# Predicted effects of replacements in a nanobody against a Bacillales N-acetyltransferase domain-containing protein

The target was an N-acetyltransferase domain-containing protein from Bacillales.

Target sequence: MNPILVDIPERIEGERIYLRTCKPGDGPMIYEAVMASLEELKPWMPWANMTQAEELTEANVRESFANFILRKDLRLNIMRKADDAFLGSTGLHRIDWDTRKFEIGYWVDSRYAKNGYVTEAVNLLTCFAFDELNANRIEIRVDTKNTASRRIPENNGFTLEGILRHDSYDSPGTALRSTCVYSKIR

Starting nanobody (VHH), numbered sequentially along the chain: EVQLVESGGGLVQPGRSLTLSCAASGFTVSSYIMTWYRQAPGKQRELVAFISNAGYAYADSVKGRFTISRDNAKNSIYLQMNSLRPEDTALYYCAAQLLTFYSINLDVDYWGQGTQVTVSS

The predicted pose of the binder on its target:
């Protein structure tokens, strides 16, 4: 399969949300959401422990836009349909186009947490990957201690295949952690 | 083809210095978190230092002695190792992780094969 020739829509519609590609200019709105959520993100999200600046966020948006076109990483904004509010990010990464295996990541702006938006986003993205990308396997990997993130694959009917004990360093990079491996297959 | 090629290792006396290099091909180092790891015989792999567009950090055991740097024009990263000690003896390898802003784990995308550093009299 030549992934650059795979047609992927810029927008995927859900019930309360839509997913859309990152575009140049999205930096300020994403930066504001990250800064509002920083304390909730840092323990779990390695990128949240890096230097935060609006210009860096915009640069990262533009890199994500380029990587989307190259099919290296399919980063998507989670947007609320009612008012186009930015709710968080998701995407398909660590993609193997030959085996059609995808890993899902996600985060939600803490101001919009506990409304089911990420659960809806992950369901929508999972269905898209199976139906439109012909995925064979979709993975979600989560620190065993991150109970909020674990609920997402659990609520979406993913199978817990196992726990990789002391598999990786934690988000700050100072201690070992264990990783839950959740999957869906078709 | 993606490759990470380490060089600059060798046998040195305690208190001396070495510079390790990691040359990347098939991807651009500035788009990745670039990390030096080391693994001593019989020990677990440990993080030594990392660098990205957003910053850098060091393991406590090497702070003040080691410096990570990046040269985007040569698509390479470096590890300047000063005041070497016998406990720095290890296989040193570089690693790359694509920088995404929704990732919830630290899995490495590419590993180098490593370069041996041996510190002994």
């Amino acid at each position: 399969m030549n992934p650059i020739l795979v047609d992927i829509p810029e927008r995927i519609e859900g019930e309360r949300i839509y997913l859309r590609t990152c575009k140049p200019g999205d930096g300020p709105m994403i930066y504001e959401a990250v800064m509002a959520s920083l304390e909730e993100l840092k323990p779990w999200m390695p990128w949240a422990n890096m230097t935060q600046a609006e210009e860096l966020t915009e640069a990262n948006v533009r890199e994500s836009f380029a990587n989307f076109i190259l099919r290296k990483d399919l980063r998507l904004n989670i947007m609320r349909k009612a008012d186009d509010a930015f709710l968080g990010s998701t995407g398909l990464h660590r993609i193997d186009w030959d085996t059609r295996k995808f890993e899902i990541g996600y985060w939600v702006d803490s101001r919009y947490a506990k409304n089911g938006y990420v659960t809806e986003a992950v369901n929508l993205l999972t269905c898209f990957a199976f139906d439109e990308l012909n995925a064979n396997r979709i993975e979600i990997r989560v620190d065993t201690k991150n109970t909020a993130s674990r609920r997402i694959p659990e609520n979406n009917g993913f199978t817990l295949e196992g726990i990789l004990r002391h598999d990786s360093y934690d988000s700050p990079g100072t201690a070992l952690r264990s990783t839950c491996v959740y999957s869906k297959i078709r | 083809e993606v490759q990470l090629v380490e060089s600059g290792g060798g046998l040195v006396q305690p208190g001396r210095s070495l510079t390790l290099s990691c040359a990347a091909s098939g991807f651009t180092v500035s788009s990745y978190i670039m990390t030096w790891y080391r693994q001593a015989p019989g020990k677990q792999r440990e993080l030594v230092a990392f660098i990205s567009n957003a910053g850098y950090a060091y393991a406590d055991s090497v702070k003040g002695r080691f410096t990570i740097s990046r040269d985007n024009a040569k698509n390479s990263i470096y590890l300047q190792m000063n005041s070497l000690r016998p406990e720095d003896t290890a296989l040193y390898y570089c690693a790359a992780q694509l920088l995404t802003f929704y990732s919830i784990n630290l899995d490495v995308d590419y590993w180098g094969q490593g370069t041996q550093v041996t510190v002994s009299s």

Every structure was computed, and every effect reflects the rating of a predicted interface rather than a measurement.

(1) The first mutant carried F101L in CDR3 of the binder. F101 lay against target W47, N60 and R75, with a backbone hydrogen bond to target W107. The mutant ranked about the same as the starting design, which remained the parent. Leucine kept all of these contacts, suggesting that a smaller hydrophobic side chain could do the work of the ring.

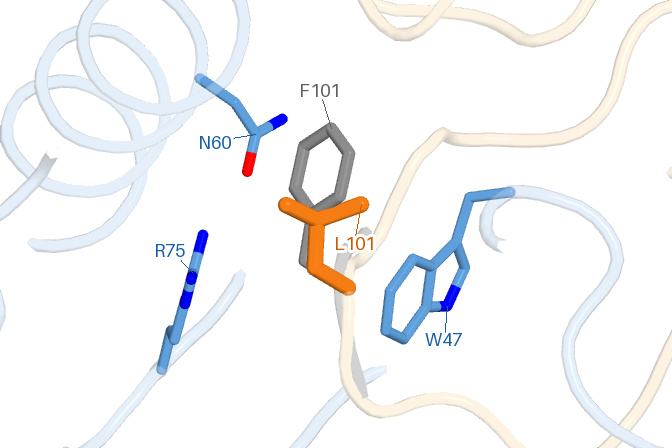
F101L beside target W47, N60 and R75, with the old side chain in gray, the new one in orange and target residues in blue. These views use one predicted model apiece and draw its polar contacts as dashes; some don't hold up in repeat predictions, and the text doesn't count them.

(2) S31K in CDR1 was combined with Y102L in CDR3. S31 only grazed target E63, whereas Y102 contacted target D73, R75, S89, T90, G91, H93 and G105 and hydrogen-bonded to D73 and the backbones of L92 and Y106. The predicted effect was negative, and the parent was retained. The mutant could not be placed reliably on the target, so the loss could not be traced to particular contacts or to either replacement.

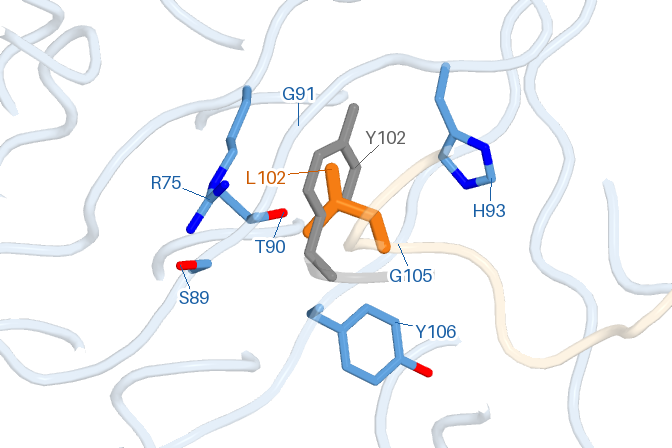
Y102L with target R75, S89, T90, G91, H93, G105 and Y106.

(3) D107R reversed a charge in CDR3. D107 rested on target R94, bonded to it through the binder backbone and formed a salt bridge with target R141, but it also lay near the acidic target residues E103 and D167. Predicted affinity was far higher, and this mutant became the parent. Arginine kept the R94 contacts, lay along R141 and formed a salt bridge with E103. Binder Y56 and L106 also gained backbone hydrogen bonds to target T51 and R177, respectively. Turning repulsion from E103 into attraction probably outweighed the cost of placing a positive charge near two target arginines.

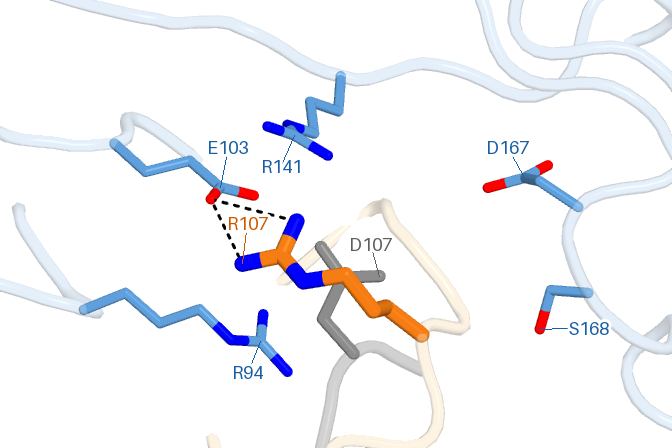
D107R among target R94, E103, R141, D167 and S168.

(4) N105W put a large aromatic side chain in CDR3, where asparagine had contacted target R141 and hydrogen-bonded to target R177. The mutant ranked worse and was dropped. Tryptophan lay against target R141 and T179 without the hydrogen bond. Binder I104 gained contact with target V142, while binder R107 lost its packing against R141. The indole may have been too bulky for this polar site.

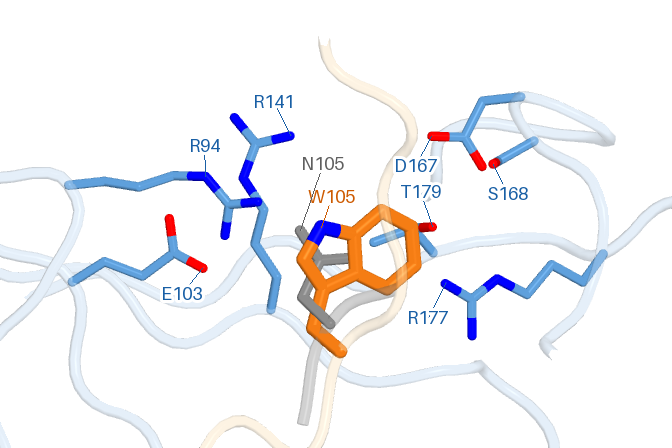
N105W with nearby target residues, including R141, R177 and T179.

(5) Y56D introduced an acid into CDR2, at a residue whose backbone hydrogen-bonded to target T51. This mutant was predicted to bind worse, so tyrosine stayed. Aspartate lost those bonds and made only marginal contact with T51. Since the bonds had come from the main chain, the tyrosine side chain may have helped indirectly, by positioning the loop.

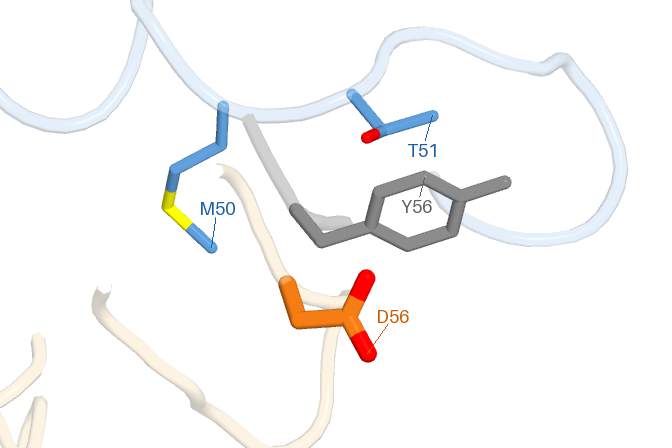
Y56D beside target M50 and T51.

(6) N105Q lengthened by one methylene the CDR3 amide that touched target R141 and bonded to target R177. Predicted affinity was essentially unchanged, and the parent was kept. Glutamine contacted target R141, R177 and T179, with its hydrogen bond now going to T179. One polar partner appeared to have been exchanged for another of similar value.

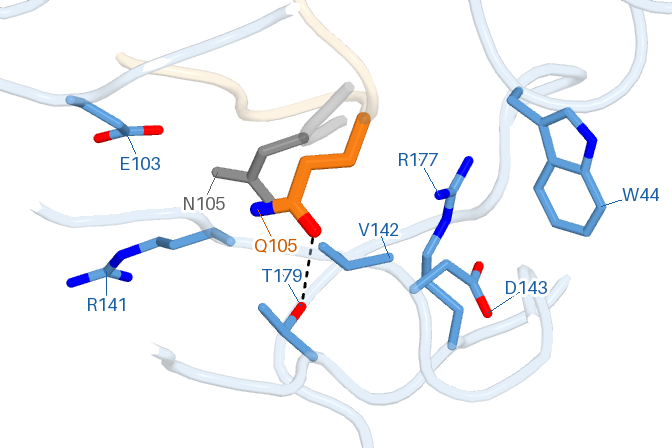
N105Q with target residues including R141, V142, D143, R177 and T179.

(7) N105S shortened the same side chain next to target R141 and R177. The predicted effect was neutral, and the replacement was not retained. Serine only brushed target R94, E103 and R141. Binder Y56 and L106 lost backbone hydrogen bonds, while the framework gained contacts with target Y169 and G173. Either these changes offset each other or the asparagine contributed little, which would point to bulk as the problem with tryptophan.

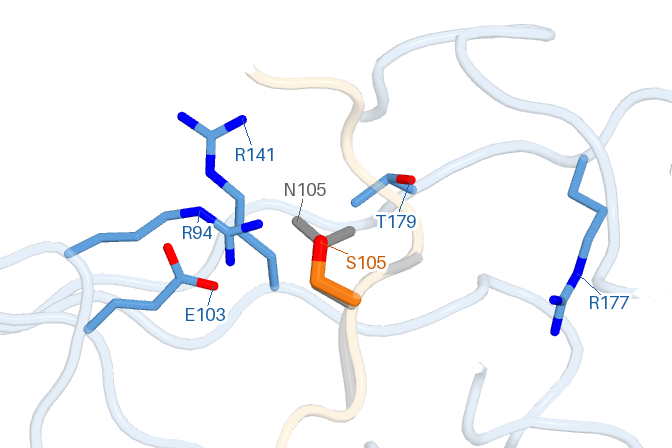
N105S with target R94, E103, R141, R177 and T179.

(8) L106P placed a proline in CDR3. The leucine had contacted target W44, P46, D170 and S171, with backbone hydrogen bonds to target S168 and R177. The mutant ranked better and became the parent, now carrying D107R and L106P. Proline retained only the P46 contact and the bond to R177, while binder I104 traded target M45 for V142. The contacts alone did not explain the gain. Proline restricts the backbone and may have favored a loop shape suited to the site.

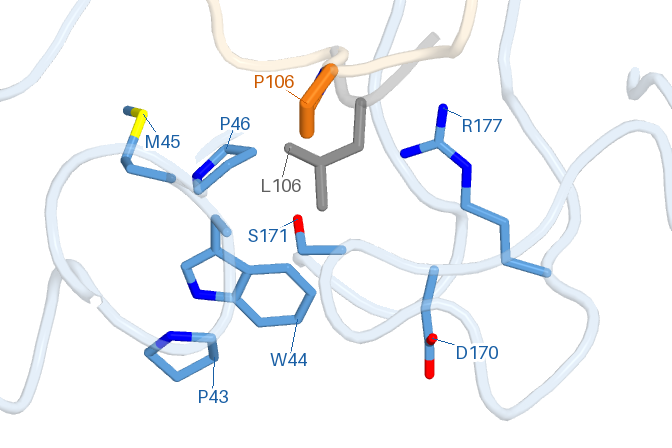
L106P with target P43, W44, M45, P46, D170, S171 and R177.

(9) F101I and N105Q were made together in CDR3. In the parent, F101 touched target W47, N60 and R75, and N105 engaged target R141 and R177. The pair ranked level with the parent and was not carried forward. Isoleucine kept W47 and R75 but lost N60, and its backbone bond moved from target W107 to W47. Glutamine hydrogen-bonded to target R177, T179 and the backbone of D143. The richer network brought no net benefit, consistent with both positions tolerating conservative replacements.

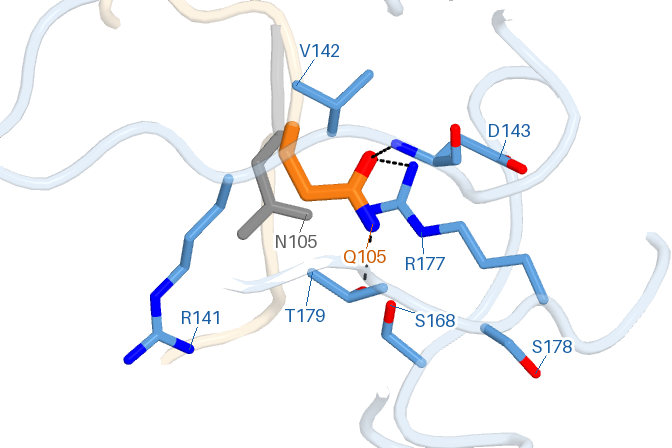
N105Q with target R141, V142, D143, S168, R177, S178 and T179.

(10) Y102D and D109S added one acid to CDR3 and removed another. Y102 lay across target S89 to H93 and hydrogen-bonded to target D73, while D109 formed a salt bridge with target R94. Predicted affinity stayed about the same, and so did not displace the parent. Aspartate at 102 hydrogen-bonded to target S89 and H93 and preserved the main-chain bond with target Y106, whereas serine at 109 scarcely reached R94. The new polar bonds may have compensated for the lost ring and salt bridge, although the two replacements were not separated.

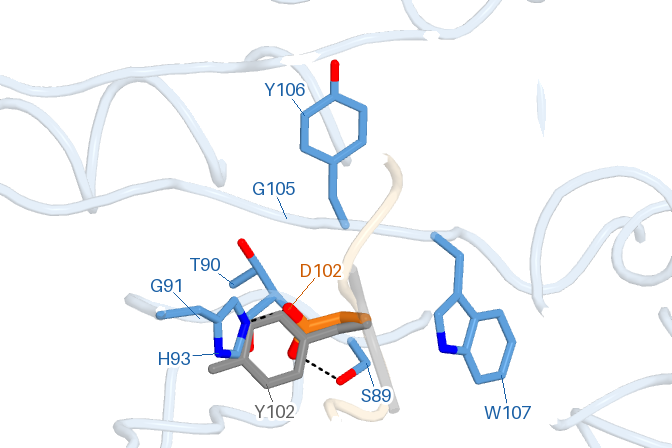
Y102D with target S89, T90, G91, H93, G105, Y106 and W107.

(11) F101T was paired with S103L in CDR3. F101 rested against target W47, N60 and R75, and S103 made only light contact with target M45, H93 and G105. The predicted effect was strongly negative, and both replacements were discarded. Threonine still touched W47 and R75 and added a hydrogen bond to R75, but leucine merely skimmed target W44 and M45. Between them, binder Y102 lost its packing against target D73 and its bond to the target L92 backbone. Reduced hydrophobic surface at 101, added bulk at 103, or both may have unsettled the loop.

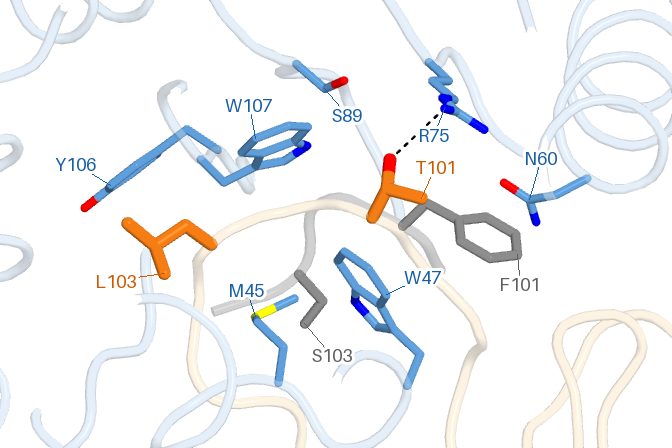
F101T and S103L with target M45, W47, N60, R75, S89, Y106 and W107.

(12) Y102R and P106G altered two CDR3 residues: the tyrosine lying over target S89 to H93, and the proline that touched target P46 and bonded to target R177. The mutant ranked far worse, leaving the parent in place. The binder shifted on the target, and arginine lay against target W47 and N60, away from the tyrosine's site. Glycine made only faint contacts and lost the R177 bond. A long cationic side chain and a more flexible backbone could each have contributed to the displacement.

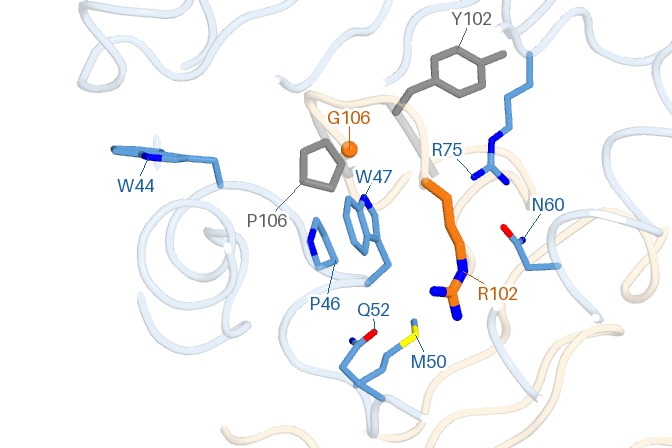
Y102R and P106G with target W44, P46, W47, M50, Q52, N60 and R75.

(13) Y56Q replaced the CDR2 tyrosine, which in this parent only grazed target T51. Predicted affinity was lower, and tyrosine was kept. Glutamine was similarly peripheral, near target M50 and T51, so direct contacts did not account for the loss. As with Y56D, a role for the ring in supporting the loop was plausible.

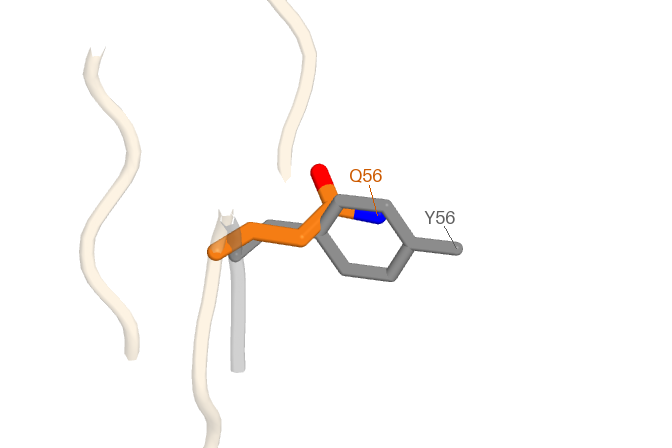
Y56Q, with no target residue close enough to be drawn.

(14) V29F in CDR1 was combined with G55A in CDR2. V29 had no consistent target contact, and G55 lightly touched target M50. The mutant was predicted to bind better, and both replacements passed into the parent. Phenylalanine likewise stayed off the target, while alanine met target L56. Binder Q44, L47 and F50 gained contacts with target T174, M50 and W47, respectively, as binder I33 and S52 left M50. The added methyl group may have supplied useful hydrophobic contact, but an indirect effect of F29 could not be excluded.

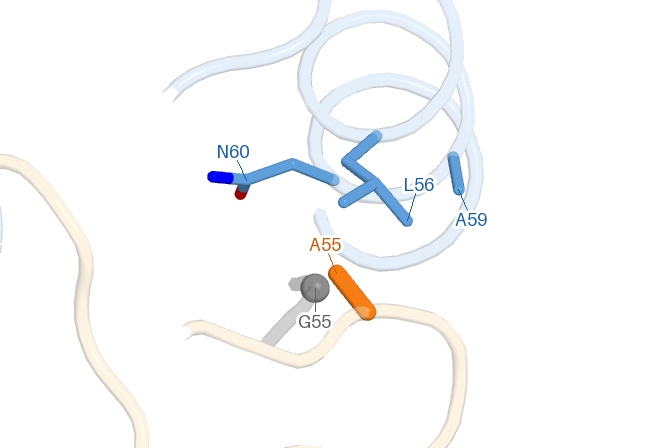
G55A with target L56, A59 and N60, the old binder laid onto the new pose.

(15) Y56L in CDR2 was made with S103Y in CDR3. Binder Y56 now rested on target L56, and S103 lay at the fringe of target M45, H93, E103 and G105. The pair ranked worse and was not kept. The new leucine hardly reached target L56, the new tyrosine found no substantial contact, and binder N53 and A54 lost contacts with target E63 and A59, respectively. A less well seated CDR2 was a possible cause, although enlarging residue 103 may also have mattered.

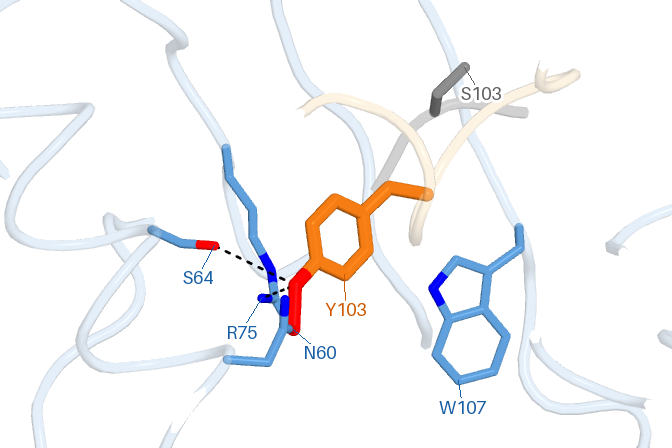
S103Y with target N60, S64, R75 and W107, the old binder laid onto the new pose.

(16) Y102P replaced the CDR3 tyrosine that contacted target D73, R75, S89 to G91, H93 and G105 and hydrogen-bonded to D73, L92 and Y106. There was no appreciable change in predicted affinity, and the parent stood. Proline lay against target S89 and W107 and made a backbone bond to target H93. Binder F101 and N105 gained hydrogen bonds to target D73 and R177, respectively. The loop appeared able to compensate, so the tyrosine's extensive contacts did not make it indispensable.

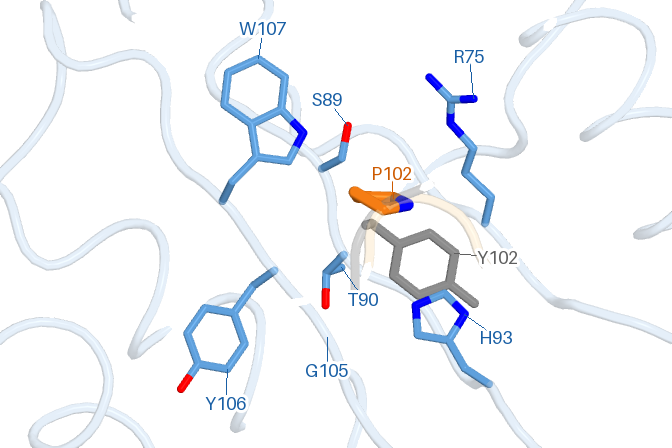
Y102P with target R75, S89, T90, H93, G105, Y106 and W107.

The best design overall was mutant 14, carrying V29F, G55A, L106P and D107R. It ranked far better than the starting design, and its interface was predicted with confidence.

Final sequence: EVQLVESGGGLVQPGRSLTLSCAASGFTFSSYIMTWYRQAPGKQRELVAFISNAAYAYADSVKGRFTISRDNAKNSIYLQMNSLRPEDTALYYCAAQLLTFYSINPRVDYWGQGTQVTVSS

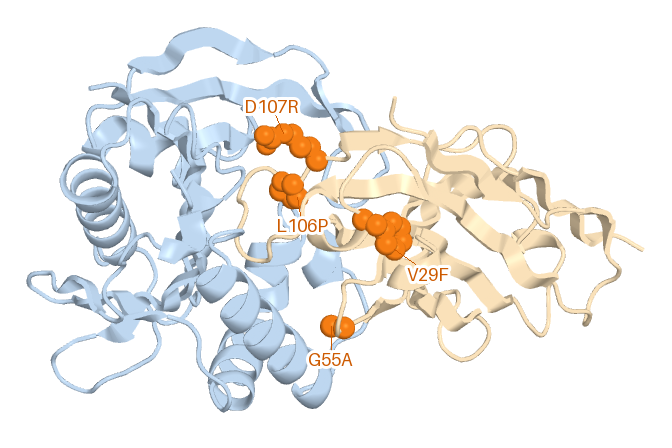
The whole final complex, with the target in pale blue, the binder in pale orange and side chains that differ from the start as orange spheres.

The predictions favored an interface carried mainly by CDR3 and CDR2. In CDR3, the clearest preferences were arginine at 107, paired with target E103, and proline at 106, against target P46. Position 101 accepted phenylalanine, leucine or, in a double mutant, isoleucine. Position 105 accepted small or medium polar side chains near target R141. Tyrosine at 102 covered much of the target strand around S89 to H93, yet proline, or aspartate together with D109S, ranked about as well. In CDR2, which faced target M50, T51, L56 and E63, the predictions favored tyrosine at 56 and alanine at 55, the latter tested only alongside phenylalanine at 29.

The predictions disfavored aspartate at 107, tryptophan at 105, and aspartate or glutamine at 56. Both mutants with a large residue at 103 ranked lower, making serine the cautious choice, although each carried a second replacement. S31K with Y102L and, more strongly, Y102R with P106G were also combinations to avoid, with no single replacement shown to be responsible.